The target is S-adenosylmethionine decarboxylase proenzyme from Verrucomicrobiota.

Target sequence: MKTLGYHTLIELCGCDPERLKRVRDVRRWMLEAARLANGTVVRAVFHGFSPWGVSGVVVIAESHLTIHTWPEHGYAAVDVFSCSARLKQAAVREYLRAALGARRVTSLRLRRGPTDDAGPVRVPGPGSPKKPRRGTPRG

Starting antibody Fv, with the heavy chain (HC) and light chain (LC) each numbered sequentially: VH: EVQLQQSGAELVRPGALVKLSCKASGFSISYYSMHWVKQRPEQGLELIGWIHVAVDRIIYDPKFQDKASITADTSSNTAYLQLSSLTSEDTAVYYCARGITQEGNYWGQGTTLTVSS VL: DIKMTQSPSSMSASLGESVTITCKASRDILEEVSWYQQKPWKSPKTLIYYADDLADGVPSRFSGSGSGQDYSLTISSLESDDTATYYCLQYVDALPTFGSGTKLELK

Co-folded model of the target and the binder:
Amino acid sequence: MKTLGYHTLIELCGCDPERLKRVRDVRRWMLEAARLANGTVVRAVFHGFSPWGVSGVVVIAESHLTIHTWPEHGYAAVDVFSCSARLKQAAVREYLRAALGARRVTSLRLRRGPTDDAGPVRVPGPGSPKKPRRGTPRG
Amino acid sequence: EVQLQQSGAELVRPGALVKLSCKASGFSISYYSMHWVKQRPEQGLELIGWIHVAVDRIIYDPKFQDKASITADTSSNTAYLQLSSLTSEDTAVYYCARGITQEGNYWGQGTTLTVSS
Amino acid sequence: DIKMTQSPSSMSASLGESVTITCKASRDILEEVSWYQQKPWKSPKTLIYYADDLADGVPSRFSGSGSGQDYSLTISSLESDDTATYYCLQYVDALPTFGSGTKLELK
């Protein structure tokens, strides 16, 4: 459990293609996502491709958010990297789902920067089901 | 088409509790930040806080943290501002607004709260 | 946290003139600023968002500009209906903050 941060990879599928085309729109929504998630925004850089598509980054004090859009596929790839639980990563996902009109959203969370004897970053693999324990927390 | 209809003026005593309402029509409050703003007589605008239901976030300005409670009822499409332990400093007009941080924002007409002994 | 220093606090100007109201943020706010007009006893009305985007139904004699920490609202060809108080608002982080306001009166 000793890691420097968490990296959430977000797949936004079935998006409205028109919402993926313009740099100005995508930048505004990424900044709003960071704000709603309690990010301390430091800097943002966005680039529009010809004939369309947007790639961009929002640097926050807690690390960063990135996006790359494919309007022709109705798809956006988003990642959220944070060293702080204060960044509400679910807020980024839920806001962008609505803002981009995504019909399906999936995500994968990775641990980054091990700081103890755990060794290099590990990607969770298929695991055996864990047996539930009958535990009783006292309230 | 988009409207924010706020509840009527309130006259209350110090120490009381009041709950102000902001009913939305023409859109769902679930998908926008709903902001509450305070304006004392002849003073500027102060943000109290905001709620965004779809992203499950509520934020307060620290000076209102122990004064205000912001909630929303999506079934009635209504946002609420509850103010407790009222004093004369709470005498103000209170506005609700949709998404003051985004294009297409709208303001309610305001609710006048008077705290008088 | 983020302070918006708005100036001037009040001003008078003649019909047909142009005036500029400024807001300086205590840090770079990435063009995440809006401008509001408030007439006496009325709700605020949005004029500009994203530093320079004119809100629907707002006359084109209103314009916004700026980047980084420095932003302005310009009102050209002043009309009597422009008598109001004007506010900026930054919203780059989770806690938006207003400027203190500029009261504009026409002579």

All structures and outcomes here are model predictions, so experiments could show different effects on binding.

## Variant 1: LC A94R

The starting design is the first template, the best design so far against which a variant is compared. Its LC Ala94, in CDR-L3, only grazes target Arg35 and Asn38. With the edit A94R, the variant performs on a par with the template in silico and is not carried forward.

The arginine lies against target Asn38 and hydrogen-bonds to it. Elsewhere, HC Arg57 gains a hydrogen bond to Asn38, and LC Glu32 gains a salt bridge with target Arg27. The new positive charge also sits near target Arg86, and that repulsion may cancel the gains.

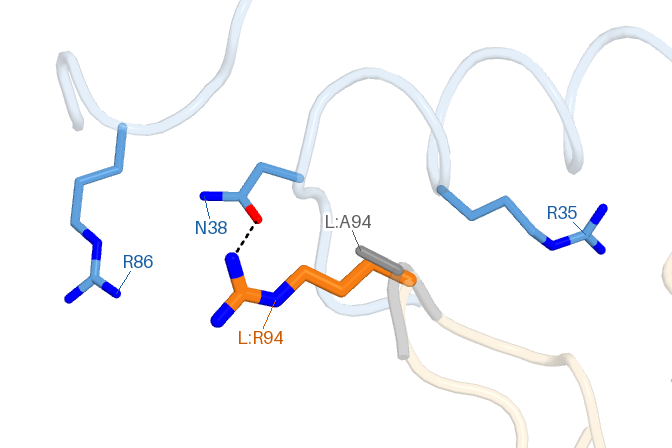
LC A94R with target Arg35, Asn38 and Arg86, showing the old side chain in gray, the new one in orange and target residues in blue. These views use one predicted model apiece and draw its polar contacts as dashes; the text goes by what most predictions agree on, which may be fewer bonds.

## Variant 2: LC A94Y

The edit A94Y puts a tyrosine in place of the same alanine, at the fringe of target Arg35 and Asn38. This variant underperforms the template by a wide margin in silico.

The complex has no reliable predicted arrangement, so there are no new contacts to read. Size alone is an unlikely cause, since arginine is tolerated. A rigid ring may be harder to accommodate than a flexible chain.

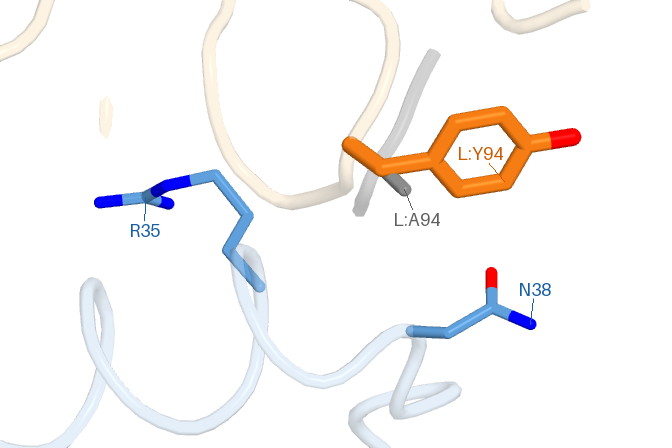
LC A94Y with target Arg35 and Asn38.

## Variant 3: LC V92S

LC Val92, also in CDR-L3, rests against Val41 in a target loop, and V92S makes it smaller and polar. In silico, the result is a severe underperformance, and the template stays.

The antibody can no longer be placed on the target with confidence. Serine offers little nonpolar surface to cover a valine, which suggests that this hydrophobic contact helps anchor the LC.

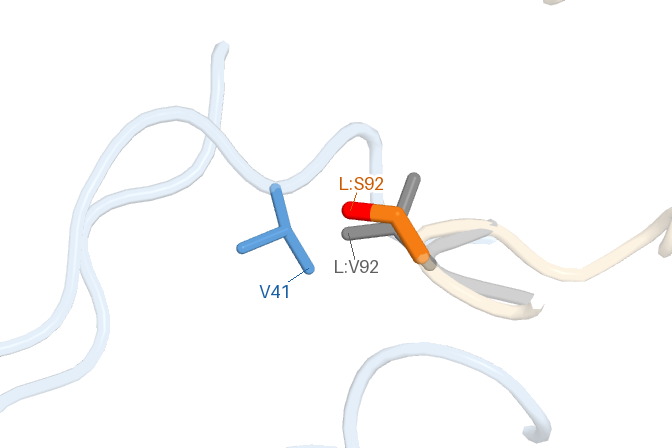
LC V92S laid onto the template's pose, with target Val41.

## Variant 4: HC T101E

HC Thr101, in CDR-H3, hydrogen-bonds to Glu32 and Arg35 on a target helix and also leans on Arg35. The T101E variant underperforms heavily in silico and is dropped.

No dependable binding mode emerges. A threonine hydroxyl can both donate and accept hydrogen bonds, which suits a spot between an acid and a base. Glutamate could in principle pair with Arg35, but it is longer and would probably be repelled by target Glu32.

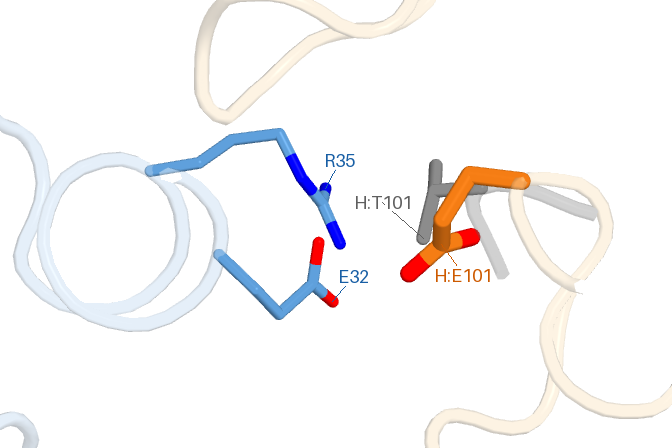
HC T101E laid onto the template's pose, with target Glu32 and Arg35.

## Variant 5: LC V92L

The edit V92L lengthens the LC side chain that meets target Val41 while keeping it nonpolar. The variant outperforms the template in silico and takes its place.

Leucine keeps the contact with Val41, while LC Leu30 loses its own. The extra carbon probably lets position 92 cover the target valine more fully. This fits the serine result, in which less nonpolar surface goes with a much poorer prediction.

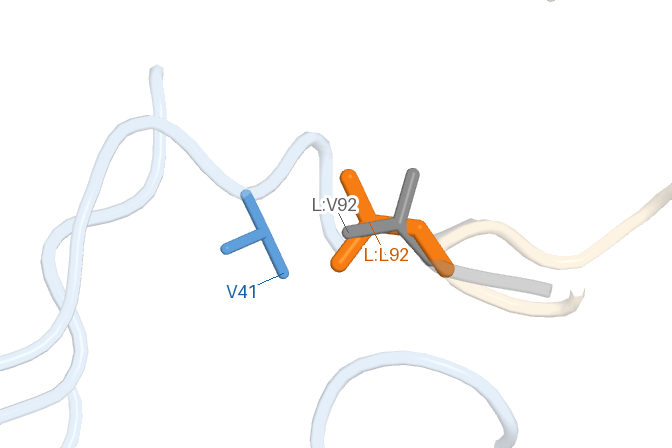
LC V92L with target Val41.

## Variant 6: LC E32R

LC Glu32, in CDR-L1, lies against target Leu31 and close to another acid, the target's own Glu32. The edit E32R reverses its charge. In silico this outperforms the template, and the edit is carried forward alongside V92L.

The arginine forms a salt bridge with target Glu32, hydrogen-bonds to the backbone of target Arg28, and lays its chain along Leu31 and Glu32. There are costs: it sits near the positive target Arg35, and salt bridges are lost between HC Glu103 and target Arg28 and between LC Asp52 and target Arg24. Turning a repulsion into an ion pair apparently outweighs them. Even on an arginine-rich helix, the nearest charge can matter more than the overall one.

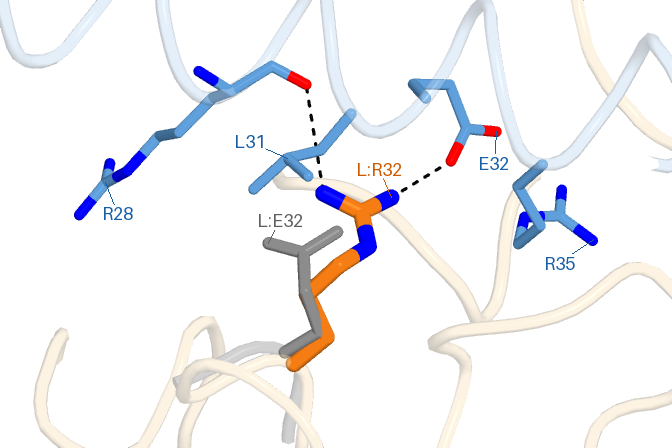
LC E32R with target Arg28, Leu31, Glu32 and Arg35.

## Variant 7: LC R27S

LC Arg27, in CDR-L1, hydrogen-bonds to the backbone of target Val41, and R27S shortens it to a serine. The variant matches the template in silico and is not adopted.

Serine makes no lasting contact with the target, so the hydrogen bond seems to contribute little. One possible reason is that water satisfies the target backbone about as well as a flexible arginine does.

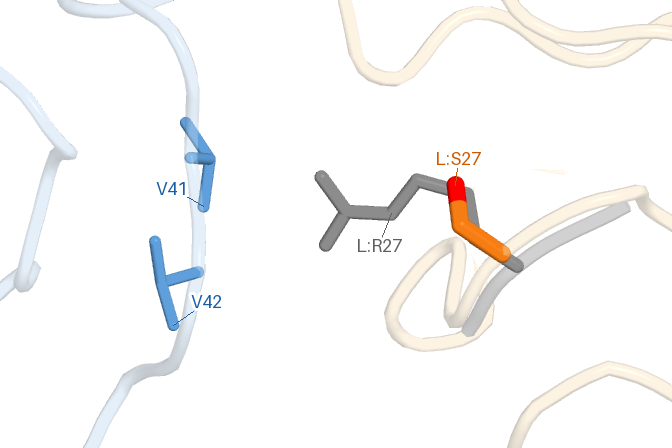
LC R27S with target Val41 and Val42.

## Variant 8: HC Y32V and HC R57N

This variant combines Y32V and R57N. HC Tyr32, in CDR-H1, has no persistent target contact. HC Arg57, in CDR-H2, hydrogen-bonds to the backbone of target Leu36 and rests on Lys88 and Ala91. Together the edits outperform the template in silico, and both enter the new template.

HC Val32 likewise stays off the target. HC Asn57 keeps the bond to the Leu36 backbone and the contact with Lys88, gives up Ala91, and hydrogen-bonds to Asn38. Elsewhere, HC Asp56 gains a backbone hydrogen bond to target Lys88, LC Arg27 bonds to the backbone of target Val42, and LC Asp52 regains its salt bridge with target Arg24.

A neutral amide may suit the neighborhood of Lys88 better than a positive charge does. Neither edit is tested alone, however, and Y32V could act by reshaping the HC loops, so the credit belongs to the pair.

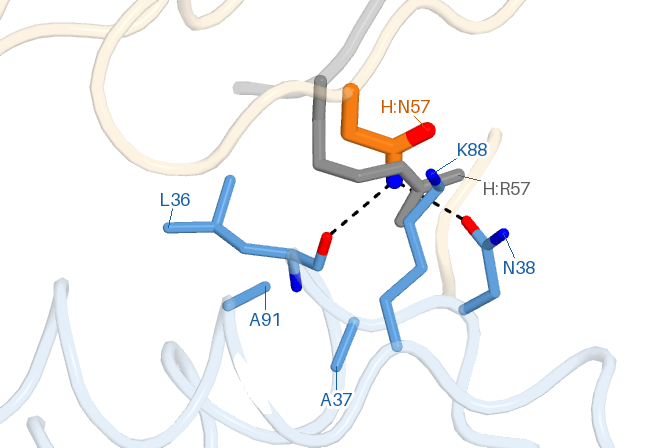
HC R57N with target Leu36, Ala37, Asn38, Lys88 and Ala91.

## Variant 9: LC A94D

LC Ala94 still only brushes target Arg35 and Asn38, and A94D gives it a short acidic side chain. The variant underperforms sharply in silico, leaving the template unchanged.

Its position on the target is too uncertain to interpret. With target Arg35 and Arg86 nearby, an acid might look attractive, and the contacts do not explain the result. Aspartate and tyrosine both branch close to the backbone, so they may crowd or distort CDR-L3 where alanine and arginine do not.

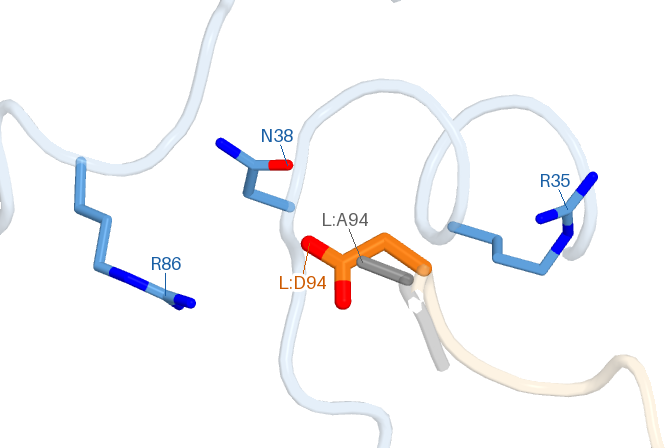
LC A94D laid onto the template's pose, with target Arg35, Asn38 and Arg86.

## Variant 10: LC L92F

LC Leu92 covers target Val41, and L92F exchanges it for a larger aromatic residue. Phenylalanine underperforms leucine in silico, so leucine stays.

The ring still touches Val41, but LC Leu30 loses its contact with target Arg43. The extra bulk may nudge CDR-L1 out of place. Taken with serine and valine, this points to a best fit at a medium-sized aliphatic side chain.

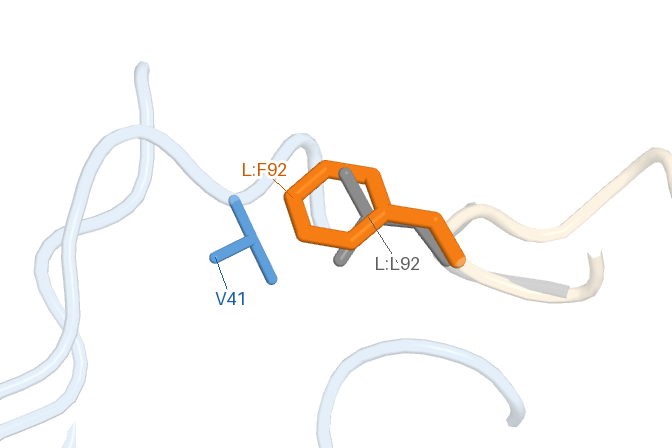
LC L92F with target Val41.

## Variant 11: LC Y50H

LC Tyr50, in CDR-L2, lies against target Arg28, and Y50H substitutes a smaller ring. In silico, the variant neither outperforms nor underperforms the template, which keeps its tyrosine.

Histidine holds the contact with Arg28, and HC Thr101 picks up a hydrogen bond to target Glu32. Either flat ring seems an adequate surface for the arginine, with no evident need for the tyrosine hydroxyl.

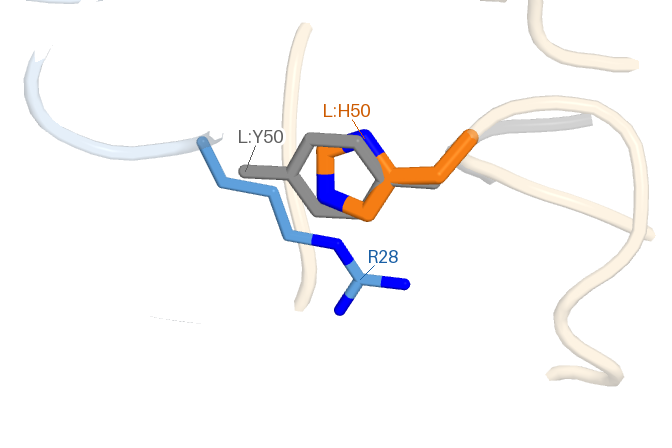
LC Y50H with target Arg28.

## Variant 12: HC Q102G

HC Gln102, in CDR-H3, touches target Glu32, and Q102G removes its side chain. The variant comes out level with the template in silico and is set aside.

Glycine has no stable contact with the target, so the glutamine appears to add little. Target Glu32 already has a charged partner in LC Arg32, which may make this contact dispensable.

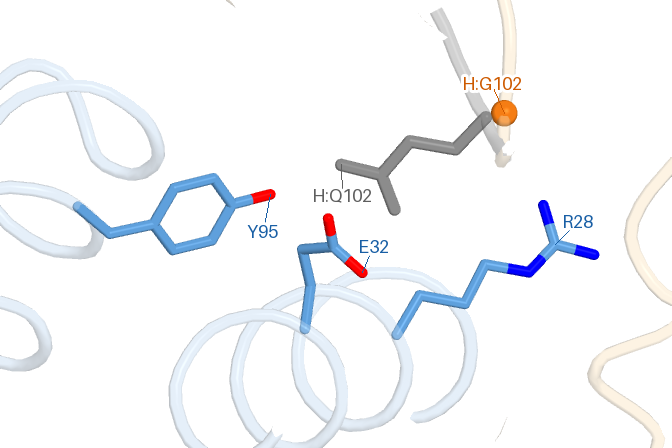
HC Q102G with target Arg28, Glu32 and Tyr95.

## Variant 13: HC Y31E and LC Y50R

HC Tyr31, in CDR-H1, makes only glancing contact with target Glu94 and Arg97, while LC Tyr50 rests on target Arg28. With Y31E and Y50R together, the variant greatly underperforms in silico, and neither edit is kept.

The prediction yields no trustworthy complex. LC Arg50 would bring a positive charge toward target Arg24 and Arg28, unlike the tolerated histidine, which is mostly neutral. HC Glu31 could meanwhile be repelled by target Glu94. Either edit, or both, could be responsible.

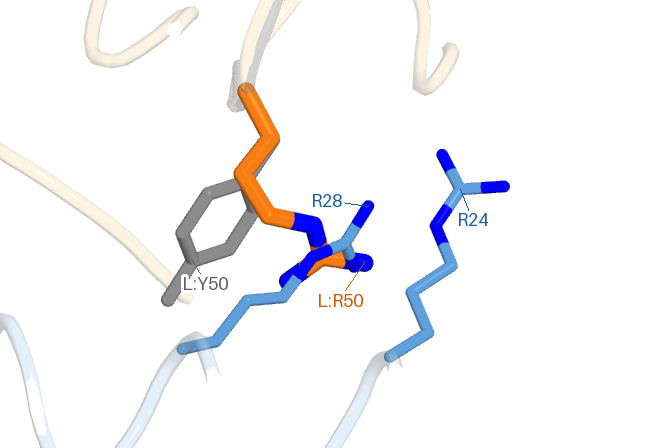
LC Y50R laid onto the template's pose, with target Arg24 and Arg28.

## Variant 14: HC A54L and HC Q102G

HC Ala54, in CDR-H2, just reaches target Glu94, and HC Gln102 touches target Glu32. Pairing A54L with Q102G gives about the same performance as the template in silico, so the template stands.

HC Leu54 now lies against Glu94, while its neighbor Val55 leaves Glu94 and gains contact with target Leu36. Gly102 again stays off the target. Since Q102G alone changes little, A54L probably does too, redistributing contacts without improving the fit.

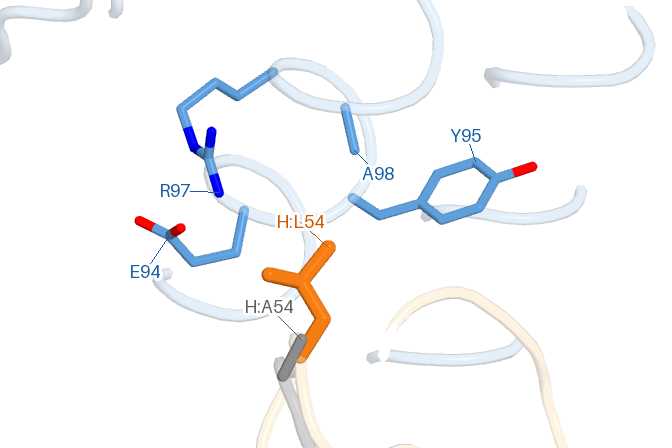
HC A54L with target Glu94, Tyr95, Arg97 and Ala98.

## The best design

The best design overall is variant 8, which carries LC V92L, LC E32R, HC Y32V and HC R57N. It far outperforms the starting design in silico, and its interface is predicted with confidence.

Final sequence: VH: EVQLQQSGAELVRPGALVKLSCKASGFSISYVSMHWVKQRPEQGLELIGWIHVAVDNIIYDPKFQDKASITADTSSNTAYLQLSSLTSEDTAVYYCARGITQEGNYWGQGTTLTVSS VL: DIKMTQSPSSMSASLGESVTITCKASRDILERVSWYQQKPWKSPKTLIYYADDLADGVPSRFSGSGSGQDYSLTISSLESDDTATYYCLQYLDALPTFGSGTKLELK

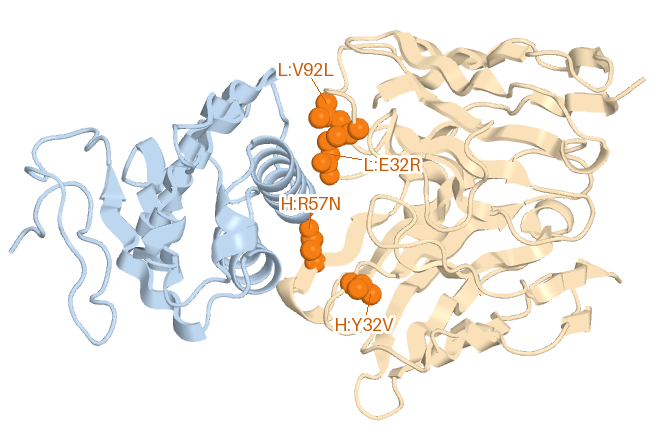
The whole final complex, with the target in pale blue, the binder in pale orange and the side chains that differ from the start as orange spheres.

## What the predictions favor

The clearest preferences lie along the target helix from Arg24 to Leu36 and the loop that follows it. The predictions favor a medium aliphatic residue at LC 92 against target Val41, with leucine the best of those tried. They also favor arginine at LC 32 to pair with target Glu32, and retaining the small, neutral HC Thr101 beside target Arg35.

At HC 57, asparagine bonds to the target's Leu36 backbone and Asn38, though its benefit is seen only together with HC Y32V. At LC 50, either tyrosine or histidine serves against target Arg28. Other contacts in the final model go untested: HC Trp50 and His52 cover target Leu36, HC Val55 meets Ala91, Glu94 and Tyr95, and LC Asp52 and Asp53 supply acids for the Arg24 and Arg28 patch. The side chains of LC Arg27 and HC Gln102 appear dispensable.

The predictions disfavor serine or phenylalanine at LC 92, glutamate at HC 101, tyrosine or aspartate at LC 94, and the combination of HC Y31E with LC Y50R. Across this mixed surface, they favor matching each side chain to the size and charge of its immediate neighbors over simply adding contacts.